# Mutating a nanobody against a *Thalassobaculum* response regulator domain

The target is a response regulatory domain-containing protein from *Thalassobaculum*.

Target sequence: MGPRTALVADDCALTREVHADLLRSIGLAVTAVGSGNAAAEAVRRAIAAHRRVYDLTLLDFDMADGDGLSSARQIRSAQAGLWAAPLLCVTGHRLDRVEPACFAAGFDAVLSKPFRLETVARWLRNPAVG

Starting nanobody (numbered sequentially, like the target): QVQLVESGGGLVQPGGSLRLSCVDSRSISNILITNWYRQAPGKERELVAALNRGGFPSYADSVKGRFTISRDNAKNTVYLQMRDLKPEDTAVYYCNLFLRSDDDDDPWGQGTQVTVSS

Predicted starting complex, target first:
Amino acid sequence: MGPRTALVADDCALTREVHADLLRSIGLAVTAVGSGNAAAEAVRRAIAAHRRVYDLTLLDFDMADGDGLSSARQIRSAQAGLWAAPLLCVTGHRLDRVEPACFAAGFDAVLSKPFRLETVARWLRNPAVG
Amino acid sequence: QVQLVESGGGLVQPGGSLRLSCVDSRSISNILITNWYRQAPGKERELVAALNRGGFPSYADSVKGRFTISRDNAKNTVYLQMRDLKPEDTAVYYCNLFLRSDDDDDPWGQGTQVTVSS
Repeated sequence: MGPRTALVADDCALTREVHADLLRSIGLAVTAVGSGNAAAEAVRRAIAAHRRVYDLTLLDFDMADGDGLSSARQIRSAQAGLWAAPLLCVTGHRLDRVEPACFAAGFDAVLSKPFRLETVARWLRNPAVG
Repeated sequence: QVQLVESGGGLVQPGGSLRLSCVDSRSISNILITNWYRQAPGKERELVAALNRGGFPSYADSVKGRFTISRDNAKNTVYLQMRDLKPEDTAVYYCNLFLRSDDDDDPWGQGTQVTVSS
């Protein structure tokens, strides 16, 4: 059993590394990218190489070169027919303002920045689907 | 006091179909994921199907192509349509809600028995 994997996308380099380091602190192997389009490409590459998805994907809402909504739609399309692991949006916007669009794009939840590591860890408990 | 009620189980021959229902009598509004789990005798409970708030489903490999999860918002009901049932699908099936808040217990139903036997 290899480590569980995560994909983090945020176009702010500092925020991206903080989020990646938080996820690494709970044992995840993290791929960190700077845009929504890069996130979607990382998912396609992982599927092509290993026929698997990341165990968790965390996307910023606002990003240049493919925002969070566009990225989520691409990721859900690429994952069609595979096990759909948690896809979470993180945002500095008011949650009630962005949640309807996020849910429609395929996000499982939207978290405020800064997010609590415990909240993300809750999503990783009980991944019994193979 | 949260009440989830599963129904639709029963005895069916291999190749048969059943439709399970899960009714949320309290109309919980903070649901992020609705799950169907099953537990066969002597085995651990396993996730069978899930439906997120946006209507995106996920399925265990063992049931893909045979089971379909869906939601009727007007009835606060989630369904698991099971087709081409096999003896290995025999289990108690439970619905479960994954709620937005960490502070609330995630509710479980009492379960409905599905038995697939020739």

All structures and binding outcomes here are computational estimates, and none has been measured.

## 1. I33R and D102V

In the binder's CDR1, Ile33 lies against target Asp108 and Trp123, while Asp102 in CDR3 only grazes target Arg122. Mutating them to arginine and valine is predicted to boost binding, and this variant becomes the incumbent.

Arg33 keeps the Trp123 contact but leaves Asp108. Val102 settles against target Thr119 and Arg122, and binder Trp108 gains a contact with target Pro127. Valine may suit the nonpolar parts of these helical side chains, although the two mutations cannot be credited separately.

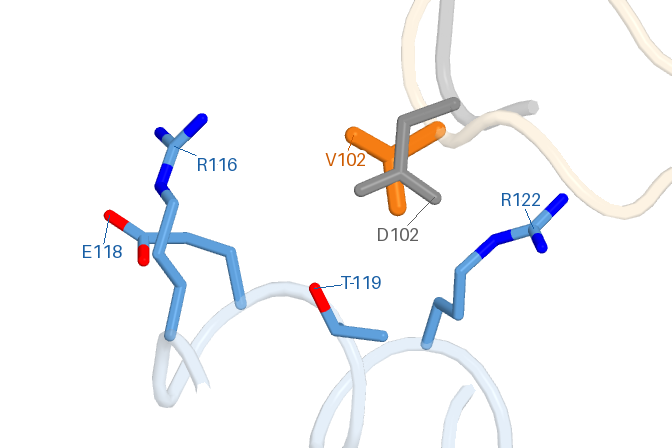
D102V beside target Arg116, Glu118, Thr119 and Arg122, with the old side chain gray, the new one orange and target residues blue. Throughout, dashed lines are the polar contacts of just the one model drawn; a bond that most other predictions lack is treated as absent in the text.

## 2. S101W

Binder Ser101, in CDR3, makes only glancing contact with target Arg122. Tryptophan here is predicted to be deleterious, so the incumbent stays.

The new ring finds no stable partner on the target. It probably adds bulk to the loop without burying useful surface.

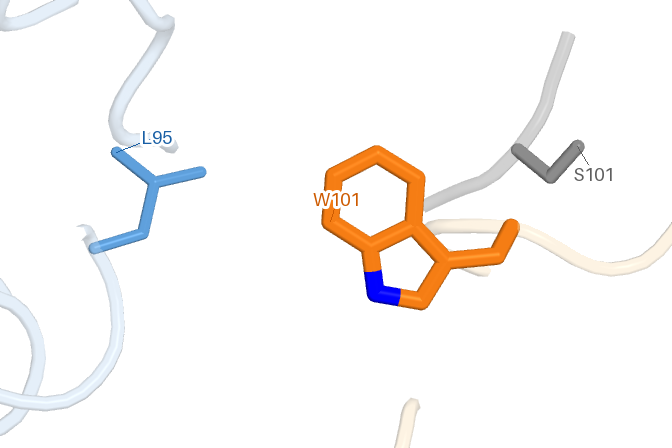
S101W with target Leu95.

## 3. F98D and S101Y

Both mutations fall in CDR3, where Phe98 rests on target Arg122 and Trp123 and Ser101 brushes Arg122. Predicted affinity is much lower, and the variant is discarded.

Asp98 retains only Trp123, and Tyr101 engages no more than serine did. Binder Tyr37, Phe56 and Lys64 also lose contact with target Pro127, Ala104 and Gly81, respectively. A carboxylate is probably a poor substitute for a ring beside tryptophan, even with an arginine nearby, though Tyr101 may share the blame.

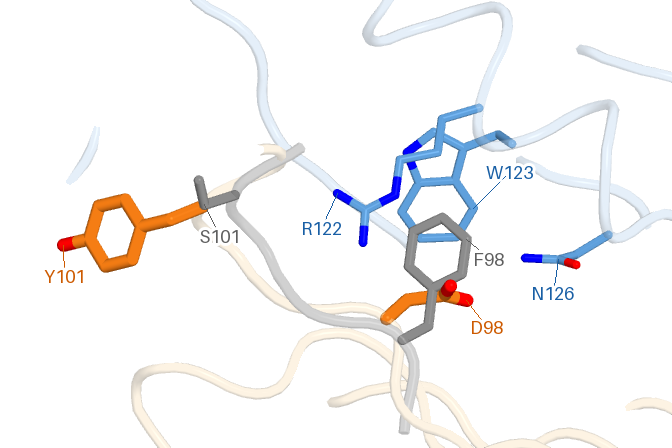
F98D and S101Y near target Arg122, Trp123 and Asn126.

## 4. F56R, S58N and V102D

In CDR2, Phe56 covers target Arg76, Ala104, Ala105 and Gly106, and Ser58 meets target Trp83. In CDR3, Val102 lies on target Thr119 and Arg122. Changing all three is predicted to diminish binding sharply, and the incumbent stands.

No reliable binding mode emerges, so the new contacts are unknown. Arg56 would bring a positive charge close to target Arg76, a plausible but untested cause.

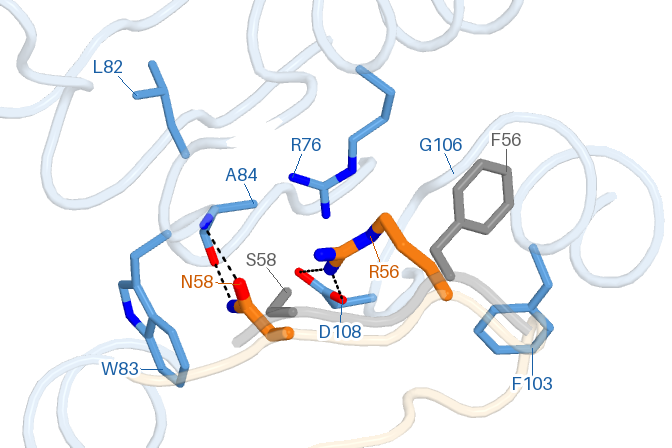
F56R and S58N with target residues including Arg76, Trp83, Ala84 and Gly106.

## 5. G54A

Binder Gly54, in CDR2, just reaches target Phe103. Adding a methyl group is predicted to be strongly deleterious, and glycine is retained.

The variant cannot be placed on the target with confidence, and the slight original contact does not explain why. The loop may need a backbone conformation that glycine adopts easily, or it may lack room for a side chain.

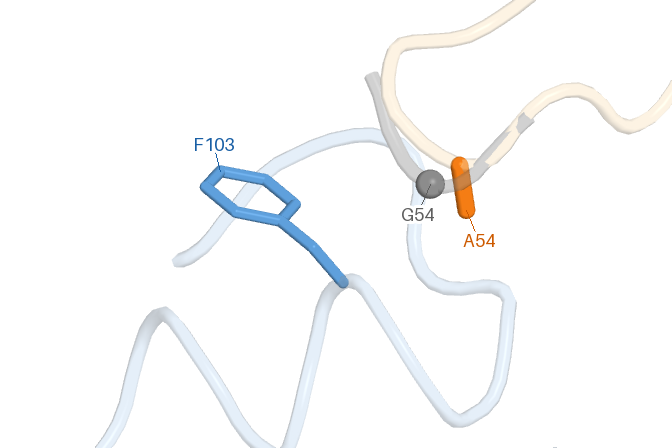
G54A next to target Phe103.

## 6. N52V, R53F and Y59L

These mutations all lie in CDR2. Asn52 hydrogen-bonds to target Asp108 and the backbone of target Gly106, Arg53 leans on target Phe103, and Tyr59 skims target Trp83. The variant has far lower predicted affinity and is dropped.

Its orientation on the target is uncertain. Valine cannot make the side-chain hydrogen bonds of asparagine, which makes N52V a reasonable suspect, but the other mutations may contribute.

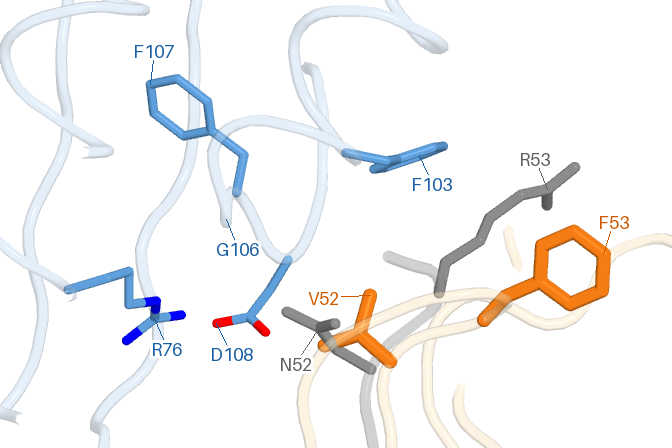
N52V and R53F with target Arg76, Phe103, Gly106, Phe107 and Asp108.

## 7. Y59F

This mutation removes the hydroxyl from binder Tyr59, which has marginal contact with target Trp83. It is predicted to be neutral and is not carried forward.

Phe59 touches Trp83 just as lightly, suggesting that the hydroxyl adds little to the interface.

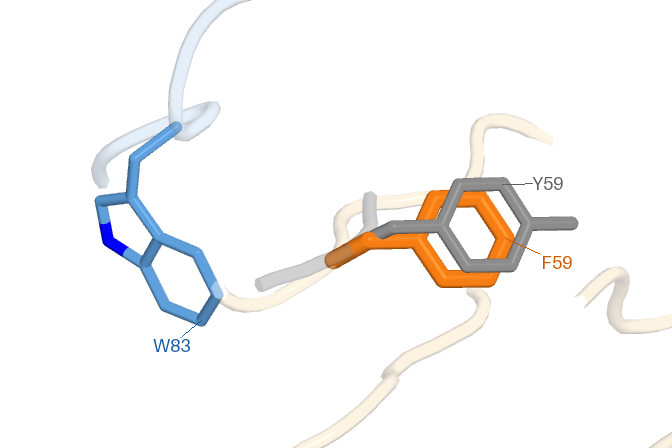
Y59F beside target Trp83.

## 8. F56Y, R100S and V102P

Binder Phe56 sits on target Arg76 and Ala104 through Gly106. In CDR3, Arg100 forms a salt bridge with target Glu99, and Val102 contacts target Thr119 and Arg122. Together the mutations are predicted to diminish binding, leaving the incumbent in place.

Tyr56 hydrogen-bonds to the backbone of target Arg76 and touches Arg76 and Ala84, but leaves the Ala104 to Gly106 stretch. Ser100 loses the salt bridge, and Pro102 keeps only Arg122. The new hydrogen bond apparently does not repay these losses.

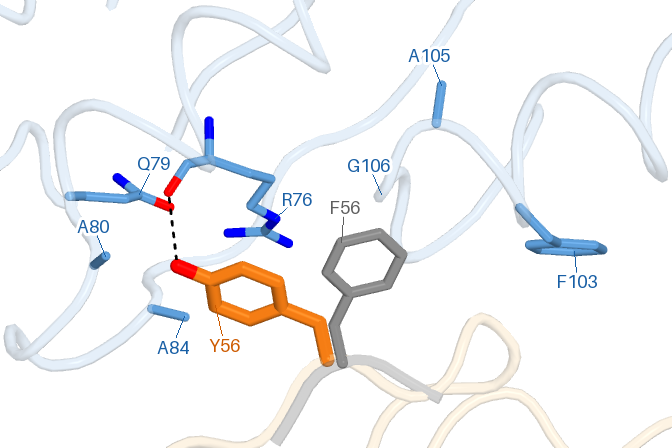
F56Y among target residues including Arg76, Ala84, Ala105 and Gly106.

## 9. F56L

Here only binder Phe56 changes, exchanging the ring that covers target Arg76 and Ala104 through Gly106 for a branched hydrophobic group. The mutation is predicted to be beneficial, making this variant the incumbent.

Leu56 contacts target Arg76 and Ala84. Binder Arg33 now forms a salt bridge with target Asp108 and a hydrogen bond to the Ala84 backbone, despite approaching the like-charged Arg76. Binder Lys64 loses its contact with target Gly81. The smaller leucine may help by making room for Arg33.

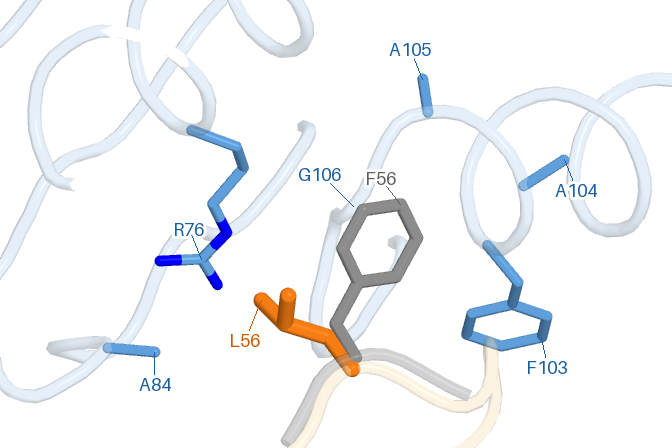
F56L with target Arg76, Ala84 and Phe103 through Gly106.

## 10. S101W and V102W

In the incumbent's CDR3, Ser101 grazes target Arg122, and Val102 fits against target Glu118, Thr119 and Arg122. With tryptophan at both positions, predicted affinity falls steeply, and the variant is set aside.

Neither ring holds a lasting contact, and binder Arg33 loses its bonds to target Ala84 and Asp108. S101W was already unfavorable in variant 2, and Trp102 is probably too large for the surface that valine occupied.

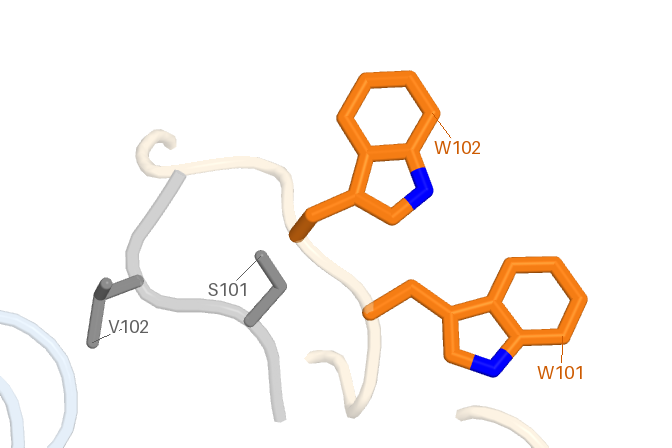
S101W and V102W, with the old binder laid onto the new pose and no target residue near enough to draw.

## 11. L32V, L56I and F98W

Each mutation swaps one hydrophobic side chain for another. Leu32 in CDR1 touches target Phe103 and Trp123, Leu56 touches target Arg76 and Ala84, and Phe98 touches target Arg122 and Trp123. The combination is predicted to be highly deleterious and is not kept.

The binder shifts. Val32 no longer reaches Phe103, Ile56 trades Ala84 for target Gly106, and Trp98 extends to target Asn126. Binder Arg33 gives up its bonds to target Ala84 and Asp108 for the Asn126 backbone. Shape seems to matter as well as hydrophobicity, though no single mutation is isolated.

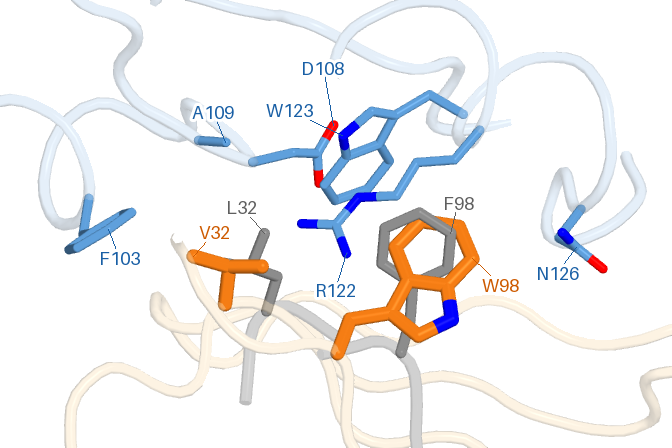
L32V and F98W with target residues including Phe103, Arg122, Trp123 and Asn126.

## 12. S58N

Binder Ser58 lies against Trp83 and Ala84 in a target loop. Asparagine leaves predicted affinity about the same, and the incumbent is unchanged.

Asn58 keeps both contacts and adds a hydrogen bond to the Ala84 backbone. Meanwhile, binder Arg33 loses its bonds to that backbone and to target Asp108, so gain and loss may cancel.

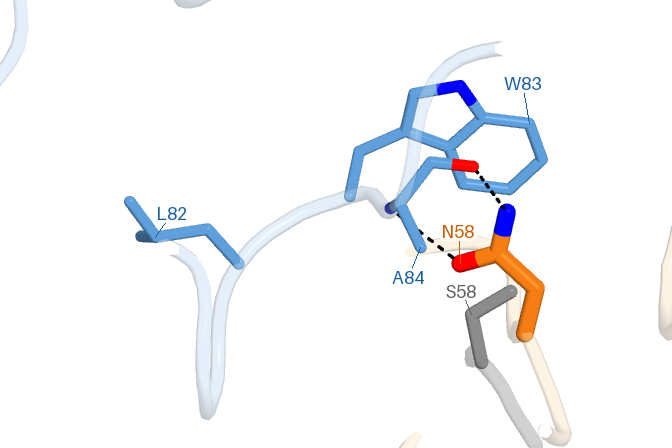
S58N beside target Leu82, Trp83 and Ala84.

## 13. G54F and Y59F

Both CDR2 residues are at the fringe of contact, Gly54 with target Phe103 and Tyr59 with target Trp83. Phenylalanine at both is predicted to diminish binding greatly, and the variant is rejected.

The binder takes a different pose, with Phe54 on target Arg76 and Ala84 and Phe59 disengaged. Because Y59F was neutral earlier and even alanine was unfavorable at position 54, losing the glycine is the likelier cause.

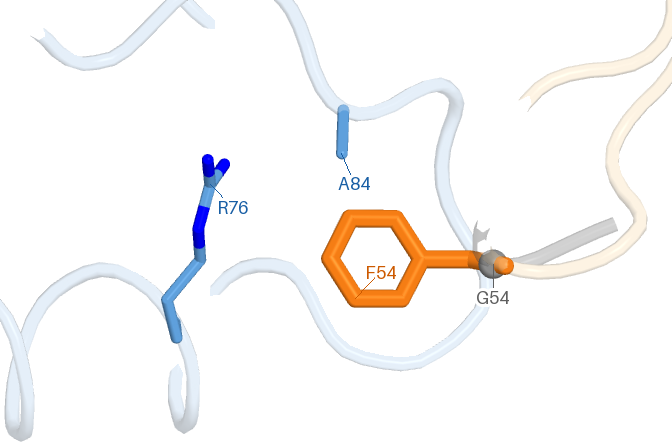
G54F with target Arg76 and Ala84, the old binder laid onto the new pose.

## 14. G54D and F98N

This variant puts polar side chains at Gly54, near target Phe103, and at Phe98, which lies on target Arg122 and Trp123. Predicted affinity is far lower, so the incumbent remains.

No dependable pose is found. Either mutation could be responsible, since one removes the apparently necessary glycine and the other strips a ring from the Trp123 surface.

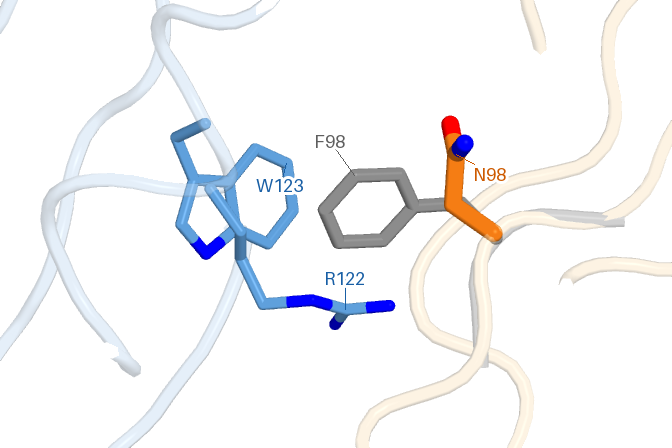
F98N near target Arg122 and Trp123, with the variant laid onto the earlier design's pose.

## 15. L56F, S58N and V102P

Binder Leu56 contacts target Arg76 and Ala84, Ser58 contacts target Trp83 and Ala84, and Val102 contacts target Glu118, Thr119 and Arg122. Mutating them together is predicted to boost binding, and the variant becomes the incumbent.

Phe56 again covers target Arg76 and Ala104 through Gly106, and Asn58 hydrogen-bonds to the Ala84 backbone. Pro102 rests on Glu118 and Arg122 and may stiffen CDR3. Binder Arg33 loses its bonds to target Ala84 and Asp108.

Context appears to matter, since leucine outperformed phenylalanine earlier and S58N alone was neutral. Asn58 may supply the Ala84 bond in place of Arg33, easing the return of the larger ring, but the gain belongs to the combination.

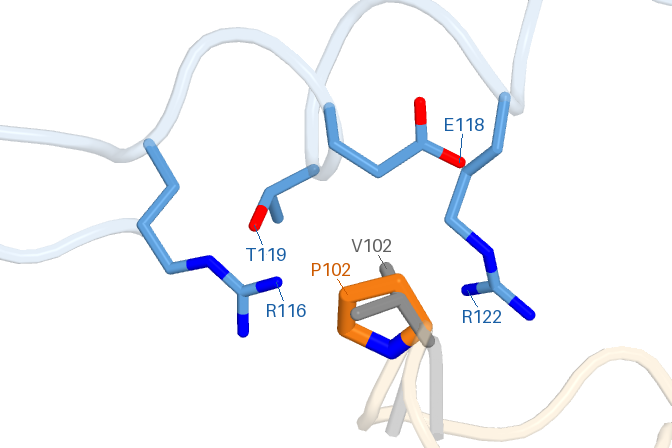
V102P with target Arg116, Glu118, Thr119 and Arg122.

## 16. F56Q, N58F and D106E

Binder Phe56 occupies the patch beside target Arg76, Asn58 bonds to the target Ala84 backbone, and Asp106 in CDR3 forms a salt bridge with target Arg122. Replacing them is predicted to be severely deleterious, and the incumbent is kept.

The binder docks differently, with Gln56 on target Leu82 and Trp83, Phe58 on target Trp83 and Pro127, and Glu106 without a steady partner. Disturbing anchors in both CDR2 and CDR3 probably undermines the original pose.

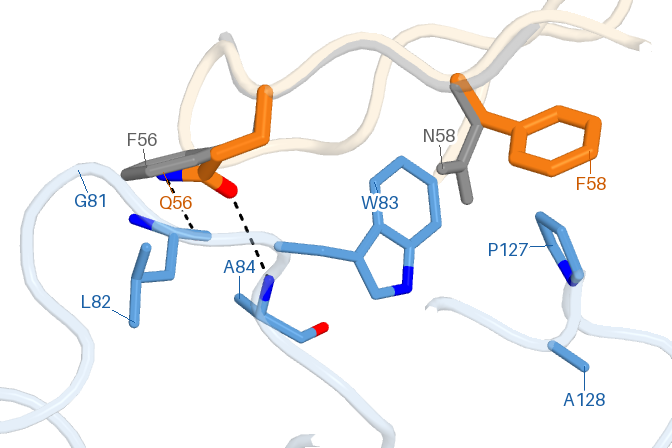
F56Q and N58F with target residues including Leu82, Trp83 and Pro127, the old binder laid onto the new pose.

## 17. R53H, D103G and D106N

Binder Arg53 leans on target Phe103, while Asp103 and Asp106 in CDR3 form salt bridges with target Arg116 and Arg122, respectively. The mutations are predicted to diminish binding substantially and are not adopted.

His53 still meets Phe103, but both salt bridges disappear, and binder Pro102 loses target Glu118. The missing negative charges are the likeliest explanation, although they are not tested separately.

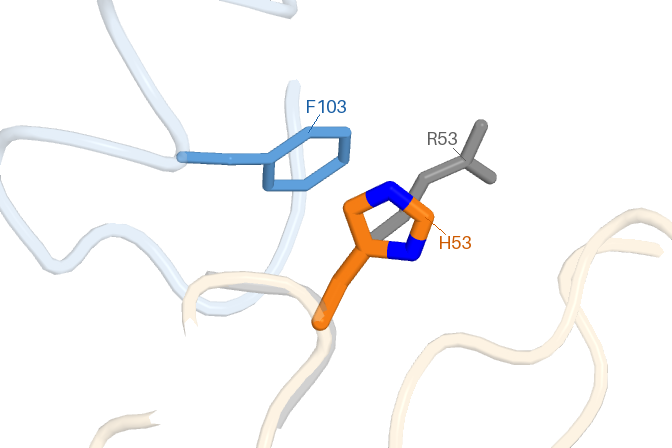
R53H beside target Phe103.

## The resulting design

Variant 15 is the best overall. It differs from the start by I33R, S58N and D102P, with much higher predicted affinity and a confidently modelled interface.

Final sequence: QVQLVESGGGLVQPGGSLRLSCVDSRSISNILRTNWYRQAPGKERELVAALNRGGFPNYADSVKGRFTISRDNAKNTVYLQMRDLKPEDTAVYYCNLFLRSPDDDDPWGQGTQVTVSS

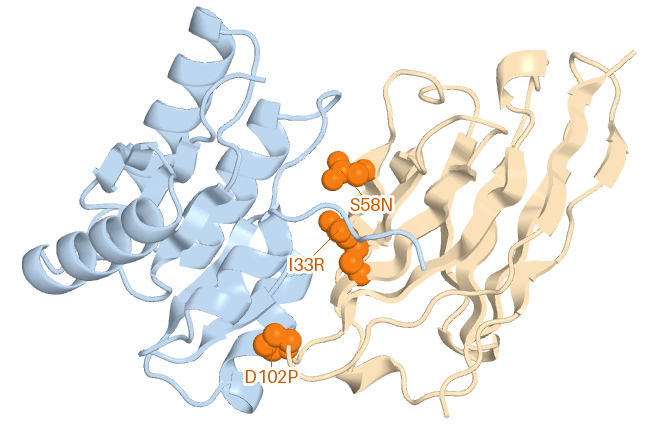
The final complex, with the target pale blue, the binder pale orange and side chains that differ from the start as orange spheres.

## What the target wants from a binder

The predictions favor hydrophobic cover for the target's helical Phe103 and Trp123. Binder Leu32 spans both, Phe98 lies on Trp123 and Arg122, and the arginines at positions 33 and 53 rest on Trp123 and Phe103, respectively.

In CDR2, they favor glycine at position 54 and phenylalanine or leucine at position 56, beside target Arg76. Asn52 supplies hydrogen bonds to target Gly106 and Asp108, and Asn58, in the final combination, bonds to the target Ala84 backbone.

In CDR3, the favored designs match the target's charges, pairing Arg100 with target Glu99, Asp103 with target Arg116 and Asp106 with target Arg122. Binder Leu99 adds a backbone hydrogen bond to Arg122, and position 102 suits a compact nonpolar residue such as valine or proline.

The predictions argue against any side chain at position 54, bulky rings at 101 and 102, polar replacements at 56 and 98, and loss of the CDR3 salt bridges. Only G54A and S101W are shown to be unfavorable on their own, and the other cautions are inferred from combined mutations.